The target is a 2Fe-2S ferredoxin from Myxococcota.

Target sequence: MPKVTYRGGPDQERTIEAESGVSLLEIAEHNDVKMGSACGGVCACSSCHCYVVEGEDSLDEASDAEEDRLDMAFEVRPNSRLGCQVKLGDEDLVVELSQESIEVWFNEHPEHRPKAG

Starting minibinder sequence: PREEFLEALEEAFEEDDVDEFFDALIDFMAEAEPDEAEFYRERLRRMKERDGERYLRQFRDMYDTLRERGLDPDRIVDIIKKEARHMAYMMRQ

Modelled complex:
């Protein structure tokens, strides 16, 4: 089974085995990876913004809708994708979480938010 | 109140009226989460000052997408509220 490695979040790097065709957001949610999602994965926001560090060639191209949402994301890079739109293919992926998506996750889980002074 | 909120947003989106959009959003967020009302007033005002036209277009695109997908009004309001909250938290001091 292909694997996804999530890095860059507040937690230790995680490598998770998953079935092909499952989105990076769904895998993250089922495995306690702190990827945010304001719209619940319907491609209406940029909250699940992440960077595909390795394995990008195995992925479908971003749709026009995904590209439109990515134009609104913070700190976009050439390898930026939306976690709800990227489905695990036949090859392993390495994915870095964006600061934007991490902050969104904490907004949805305020009890885990670090206390600020 | 939720229906009136959506009607105000729809009018602001149609008229491209940034002031109306943020007035409606601020009032709704402050009333919906009264314990954080001052937080939303400050942060959403900052969003407007920084890039209000871009945020209006972003929320309009989100609204249009949710309507195209057939989501009911209550679900659309919940999603708009979540996005506004997340954007407000991203407006760090």
């Amino acid at each position: 089974m292909p694997k996804v490695t999530y890095r860059g979040g507040p937690d230790q790097e995680r490598t998770i085995e998953a079935e092909s065709g499952v989105s990076l957001l769904e895998i993250a949610e089922h495995n306690d990876v702190k990827m945010g999602s304001a719209c619940g994965g319907v491609c209406a926001c940029s909250s699940c913004h992440c960077y595909v560090v390795e394995g990008e060639d195995s992925l479908d191209e971003a749709s026009d809708a995904e590209e439109d949402r990515l134009d609104m994301a913070f700190e976009v890079r050439p390898n930026s994708r939306l976690g709800c739109q990227v489905k695990l293919g036949d090859e392993d992926l390495v994915v870095e979480l964006s600061q934007e998506s991490i902050e969104v996750w904490f907004n949805e889980h305020p009890e885990h938010r670090p206390k600020a002074g | 109140p939720r229906e009136e909120f959506l009607e105000a947003l729809e009018e602001a989106f149609e008229e491209d009226d940034v002031d109306e959009f943020f007035d409606a959003l601020i009032d709704f967020m402050a009333e919906a989460e009264p314990d954080e009302a001052e937080f939303y007033r400050e942060r959403l005002r900052r969003m407007k000052e920084r890039d209000g036209e871009r945020y209006l277009r972003q929320f309009r695109d989100m609204y249009d997408t949710l309507r195209e997908r057939g989501l009911d009004p209550d679900r659309i309001v919940d999603i708009i509220k979540k996005e506004a909250r997340h954007m407000a938290y991203m407006m760090r001091q």

Every structure and outcome here is a computed prediction, and none has been measured in a lab.

Claim: the L66K+I79L mutant and the starting design, our baseline, are predicted to bind the target about equally. True or false?

Prediction: False; the mutant binds worse. It puts a charge in the binder's helix 4 and reshapes a hydrophobic side chain in helix 5. Neither design settles into a reliable position on the target, so contacts cannot explain the drop. The baseline stays.

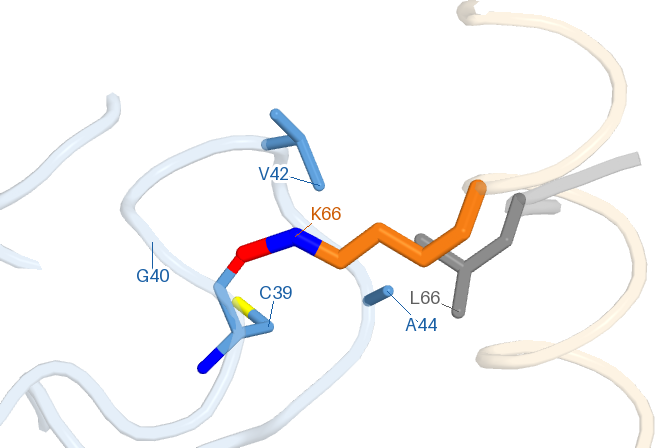
L66K near target C39, G40, V42 and A44, with the old side chain in gray, the new one in orange and target residues in blue. Here and below, any dashes link polar atoms that lie close in one sampled model; a bond that most other predictions lack is treated as absent in the text.

If the binder carried E83K, would its predicted binding get stronger?

Prediction: No, it would weaken instead. Reversing this charge in helix 5 leaves the binder's placement as uncertain as before, with no dependable contacts to interpret. E83 stays.

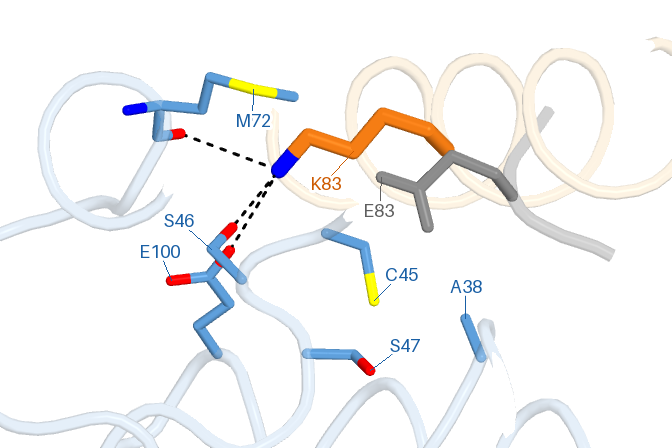
E83K with target A38, C45, S46, S47, M72 and E100.

What is the expected binding outcome of M87R?

Prediction: Probably improved binding. The binder now docks in a well-defined way. From helix 5, R87 hydrogen bonds to target S46 and the backbone of target M72, and rests against target F74. Arginine matches methionine's long reach but ends in hydrogen bond donors, which plausibly fix the binder's orientation. M87R joins the baseline.

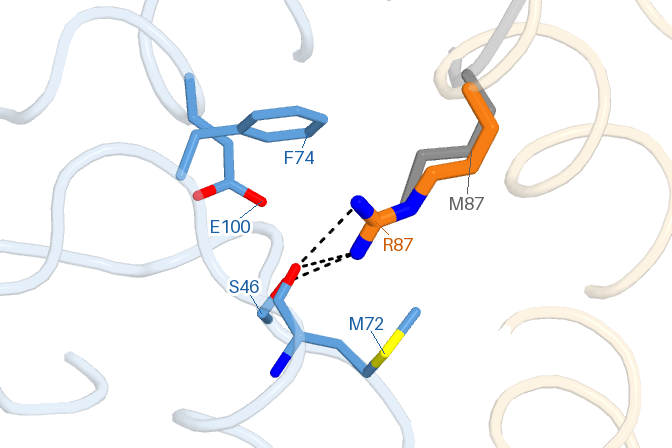
M87R with target S46, M72, F74 and E100.

Claim: the M90R mutant and the baseline have about the same predicted binding. True or false?

Prediction: False; the mutant binds worse. M90, a turn beyond R87, lies against target F74, E100 and E103, and with arginine there the docking becomes uncertain. Two glutamates might seem to invite a positive charge, but this spot appears to prefer nonpolar contact with the aromatic ring and the glutamates' carbon stems. M90 is retained.

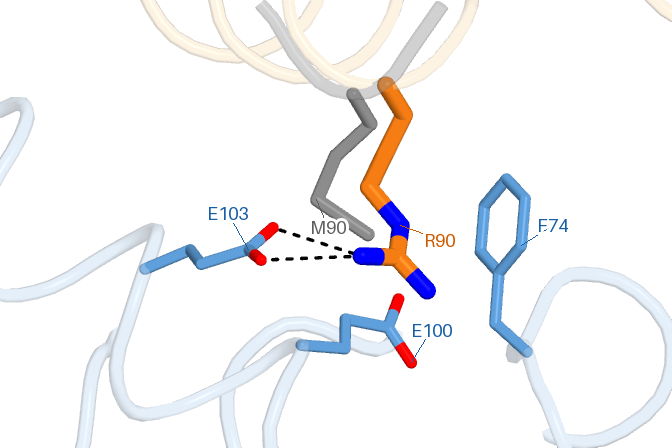
M90R with target F74, E100 and E103.

Would Q58H strengthen the binder's predicted hold on the target?

Prediction: Yes, it would get stronger. Glutamine and histidine both touch target M72 from helix 4, while binder M90 loses its contact with target E103. No new partner explains the gain, though a flat ring may give methionine a better surface to lie against. Q58H is carried forward.

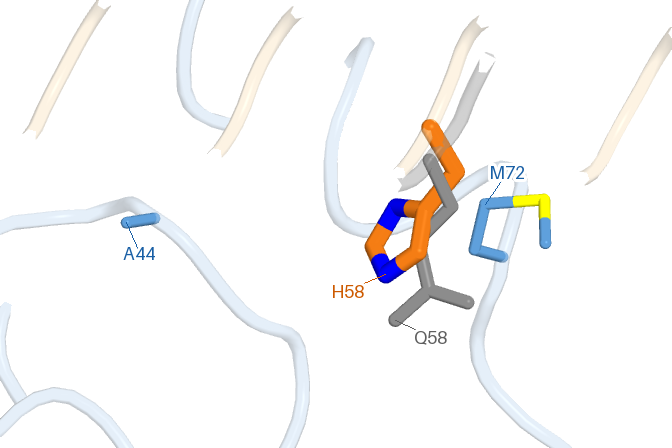
Q58H with target A44 and M72.

What is L66E expected to do to binding?

Prediction: Probably greatly diminished binding. L66 in helix 4 only grazes target V42 and A44, yet glutamate here leaves the binder without a dependable docking position. Those nonpolar neighbors offer a charge no partner, and the leucine may also support the binder's own fold. The baseline keeps L66.

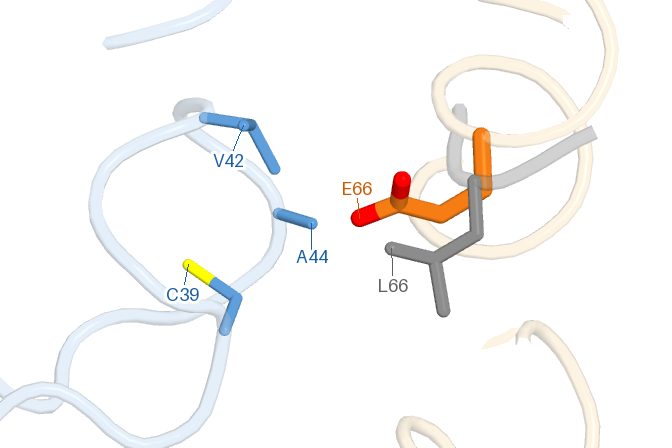
L66E with target C39, V42 and A44.

Claim: the H58V mutant is predicted to bind about as well as the baseline. True or false?

Prediction: False; it binds worse. Valine still touches target M72, so merely making contact is not enough. Histidine has now beaten both a flexible polar side chain and a short hydrophobic one, which suggests that the ring's shape matters. H58 stays.

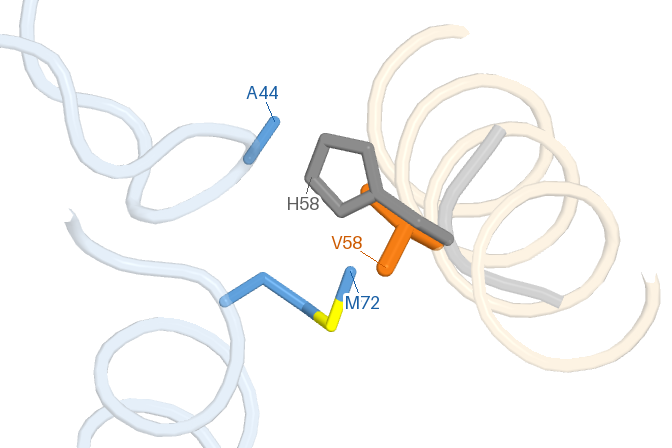
H58V with target A44 and M72.

If the binder carried D61P, would its modelled binding get stronger?

Prediction: No, it would weaken instead. D61 forms a salt bridge with target R69, which proline only brushes. Binder M62 also loses target C45, although binder M90 regains target E103. Proline removes the charge and lacks the backbone NH a helix relies on, so it probably disturbs helix 4 as well. D61 remains.

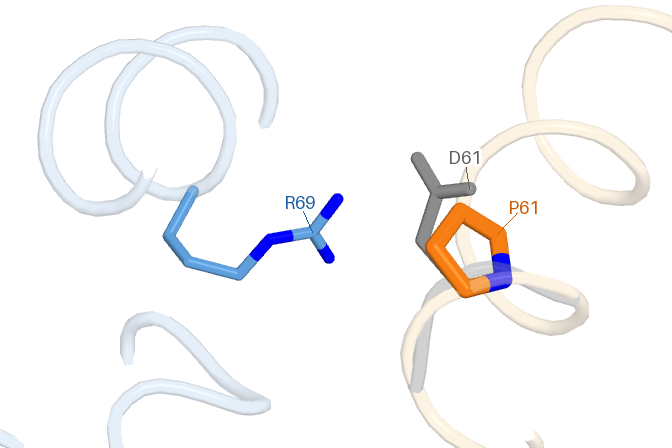
D61P with target R69.

What is the expected binding outcome of E83R+R87Y?

Prediction: Probably much weaker binding. In the baseline, E83 lightly touches target A38, C45 and S47, while R87 hydrogen bonds to target S46 and the M72 backbone. The mutant has no reliable docking position. A rigid tyrosine is unlikely to reproduce arginine's bonds, but the charge reversal may share the blame. Neither mutation is kept.

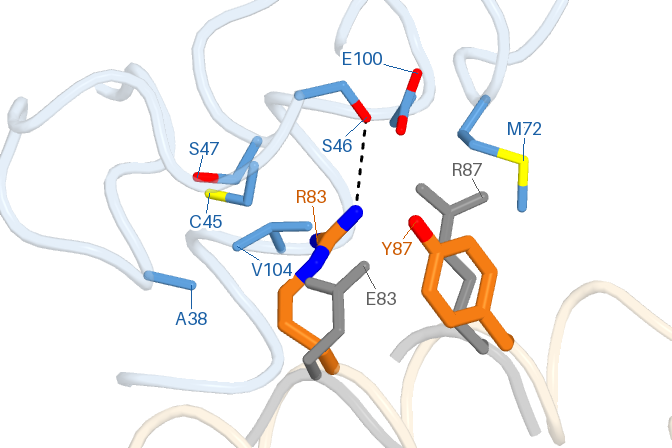
E83R+R87Y with target A38, C45, S46, S47, M72, E100 and V104.

Claim: the R75L mutant and the baseline are predicted to bind about equally. True or false?

Prediction: True, about equally. Neither arginine nor leucine at this position in helix 5 makes lasting contact with the target, which likely explains why such a big chemical change matters so little. The baseline is unchanged.

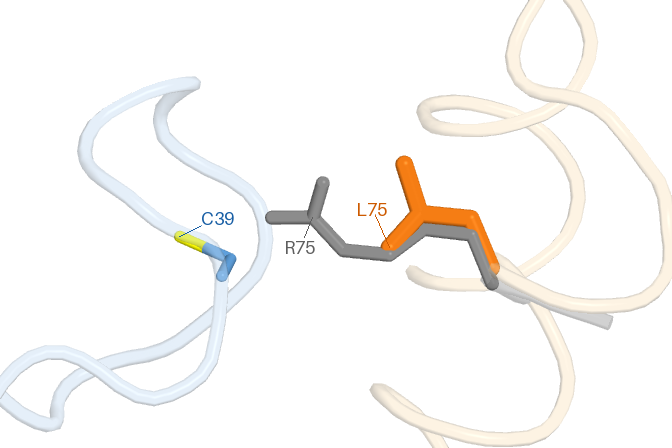
R75L with target C39.

With I79S+R87V, would the binder's predicted binding get stronger?

Prediction: No, it would weaken sharply. Serine gives up the hydrophobic bulk that I79 sets against target C39, and valine cannot make R87's side-chain hydrogen bonds. The docking becomes uncertain again. The two effects cannot be separated, but both mutants lacking R87 have fared far worse since it arrived. The baseline stands.

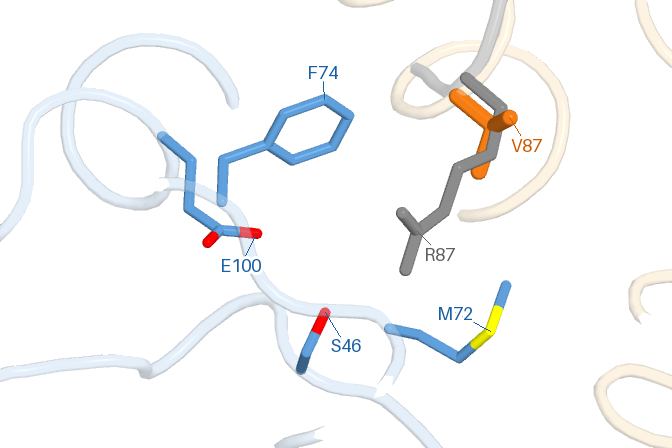
R87V with target S46, M72, F74 and E100.

What binding outcome should we expect from Y89D?

Prediction: Probably improved binding. Y89, late in helix 5, has no consistent target partner. Aspartate accepts a hydrogen bond from target N107, and binder R85 now leans on that same asparagine. A short polar side chain seems to suit this edge of the interface better than a bulky ring. Y89D enters the baseline.

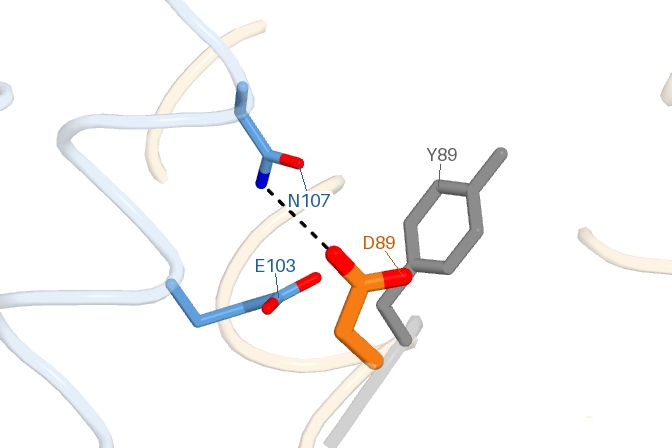
Y89D with target E103 and N107.

Claim: the L56F+H86N mutant matches the baseline in predicted binding. True or false?

Prediction: True, they are about equal. Position 56 in helix 4 makes no steady target contact with either side chain. In helix 5, H86 touches target E100 and V104; asparagine keeps V104, gives up E100 and hydrogen bonds to target N107. That may be an even trade, though L56F could mask a difference. Neither mutation is adopted.

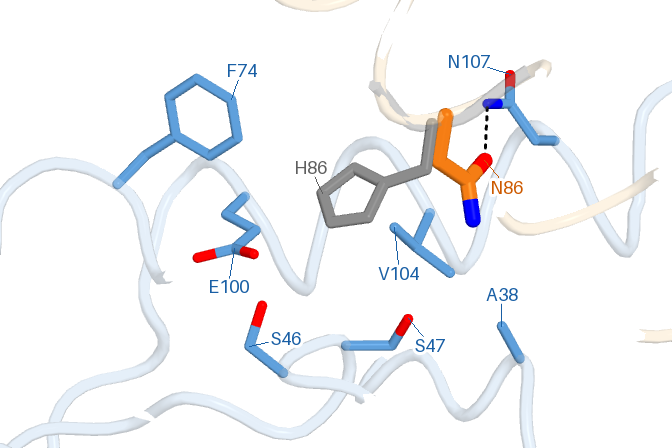
H86N with target A38, S46, S47, F74, E100, V104 and N107.

If the binder carried M62Q, would its computed binding get stronger?

Prediction: No, it would weaken instead. M62 in helix 4 nestles against A44 and C45 in a target loop. Glutamine keeps A44 and hydrogen bonds to its backbone, but loses C45. Nonpolar packing here is apparently worth more than the added bond, so M62 stays.

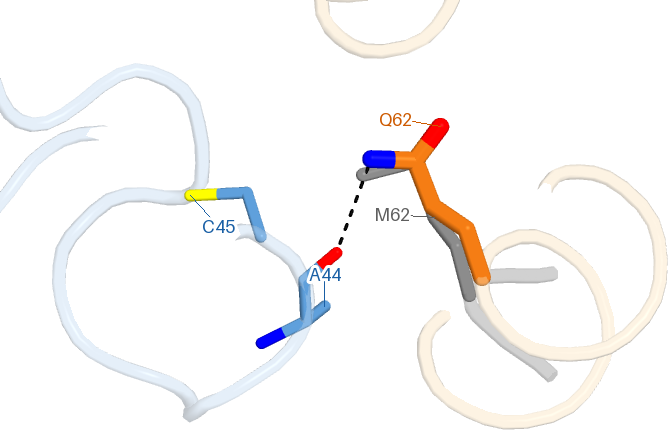
M62Q with target A44 and C45.

What is the expected binding outcome of R85I?

Prediction: Probably diminished binding. R85 lies against target N107 but also sits close to the like charge of target R113. Isoleucine removes that repulsion, yet hardly reaches N107. The long side chain's contact seems to outweigh its electrostatic cost, and the baseline keeps R85.

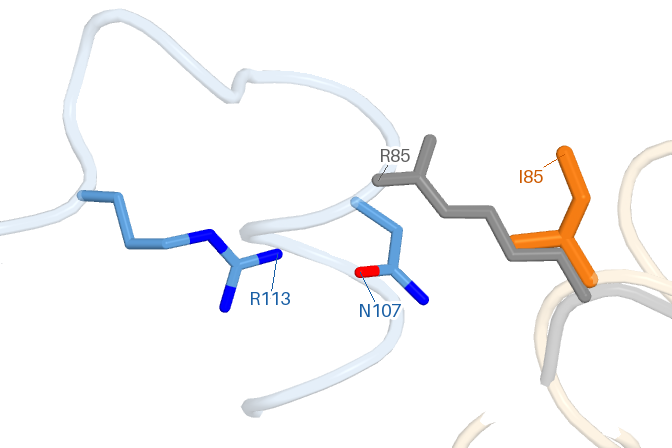
R85I with target N107 and R113.

Claim: the L71F+I79V mutant and the baseline are predicted to bind the target about equally. True or false?

Prediction: False; the mutant binds better. L71, in the binder loop between helices 4 and 5, has no lasting target contact, whereas the larger phenylalanine reaches target V42. Valine at 79 preserves isoleucine's contact with target C39. The new hydrophobic contact is a plausible source of the gain, but neither mutation is tested alone. Both join the baseline.

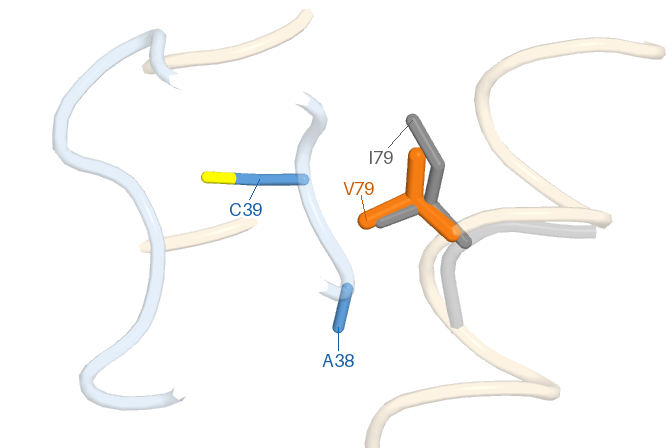
I79V with target A38 and C39.

On this updated baseline, would M62Q make predicted binding stronger?

Prediction: No, it would weaken again. Glutamine hydrogen bonds to the backbone of target A44, and binder T65 gains a hydrogen bond to target R69, but methionine's packing against target A44 and C45 is gone. The same outcome in two backgrounds supports the idea that this loop wants a nonpolar partner. M62 is kept.

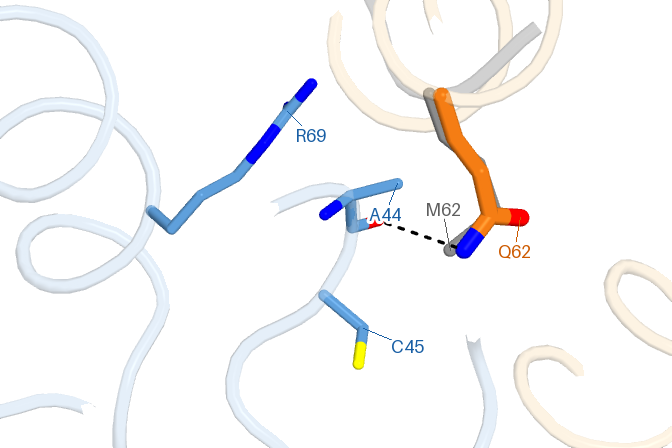
M62Q with target A44, C45 and R69.

What is the expected binding outcome of E3L+H86N+M90L?

Prediction: Probably improved binding. Position 3 in helix 1 has no steady target contact before or after. N86 trades histidine's hydrogen bond and packing with target E100 for a hydrogen bond to target N107, while still touching target V104. L90 keeps methionine's contacts with target F74 and E100 and adds target E103. H86N brought no gain alongside L56F, which makes L90 a tempting explanation, but no mutant isolates it. All three are carried forward.

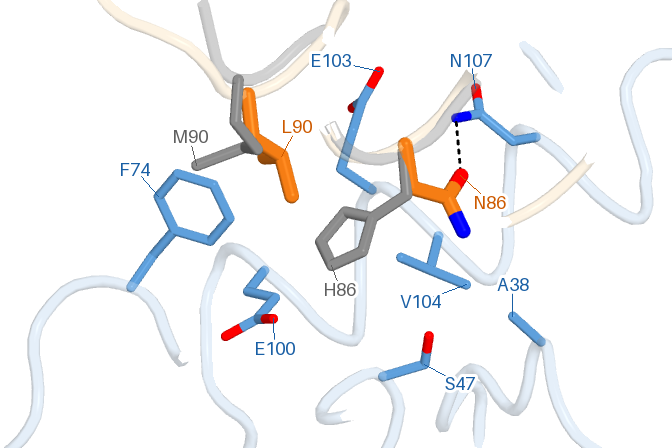
H86N+M90L with target A38, S47, F74, E100, E103, V104 and N107.

That mutant is the best design overall, carrying E3L+Q58H+L71F+I79V+H86N+M87R+Y89D+M90L. It is predicted to bind far better than the starting design, with a confidently modelled interface.

Final sequence: PRLEFLEALEEAFEEDDVDEFFDALIDFMAEAEPDEAEFYRERLRRMKERDGERYLRHFRDMYDTLRERGFDPDRIVDVIKKEARNRADLMRQ

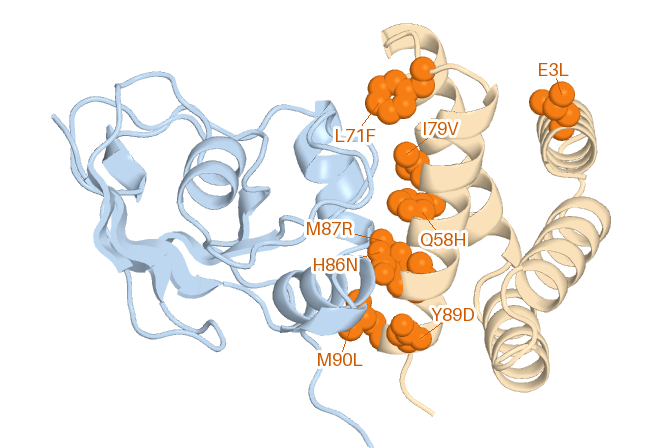
The final complex, with the target in pale blue, the binder in pale orange and side chains that differ from the start as orange spheres.

So what does this ferredoxin want from a binder? The predictions favor an interface built on helices 4 and 5, anchored by arginine at binder position 87, which hydrogen bonds to target S46 and the M72 backbone and packs against M72 and F74. Target M72 is also covered by binder R54, Y55 and H58, with histidine the best of the residues tried at 58.

Along the target loop from C39 to C45, the predictions favor nonpolar side chains: methionine at binder position 62 against A44 and C45, phenylalanine at 71 against V42, valine or isoleucine at 79 against C39, and leucine nearby at 66. Position 90 likewise suits leucine or methionine against target F74.

Polar partners are favored around the edges. Binder D61 pairs with target R69, and binder K82 with target E108, though position 82 is never varied. Target N107 takes hydrogen bonds from binder N86 and D89 and packs against the long side chain of binder R85. Nearby like charges appear tolerable for both R85 and D89.

The predictions argue against replacing R87, putting a charge at 66 or 90, placing proline at 61, or exchanging M62's packing for a hydrogen bond. A positive charge at 83 also appears only in mutants that fare worse.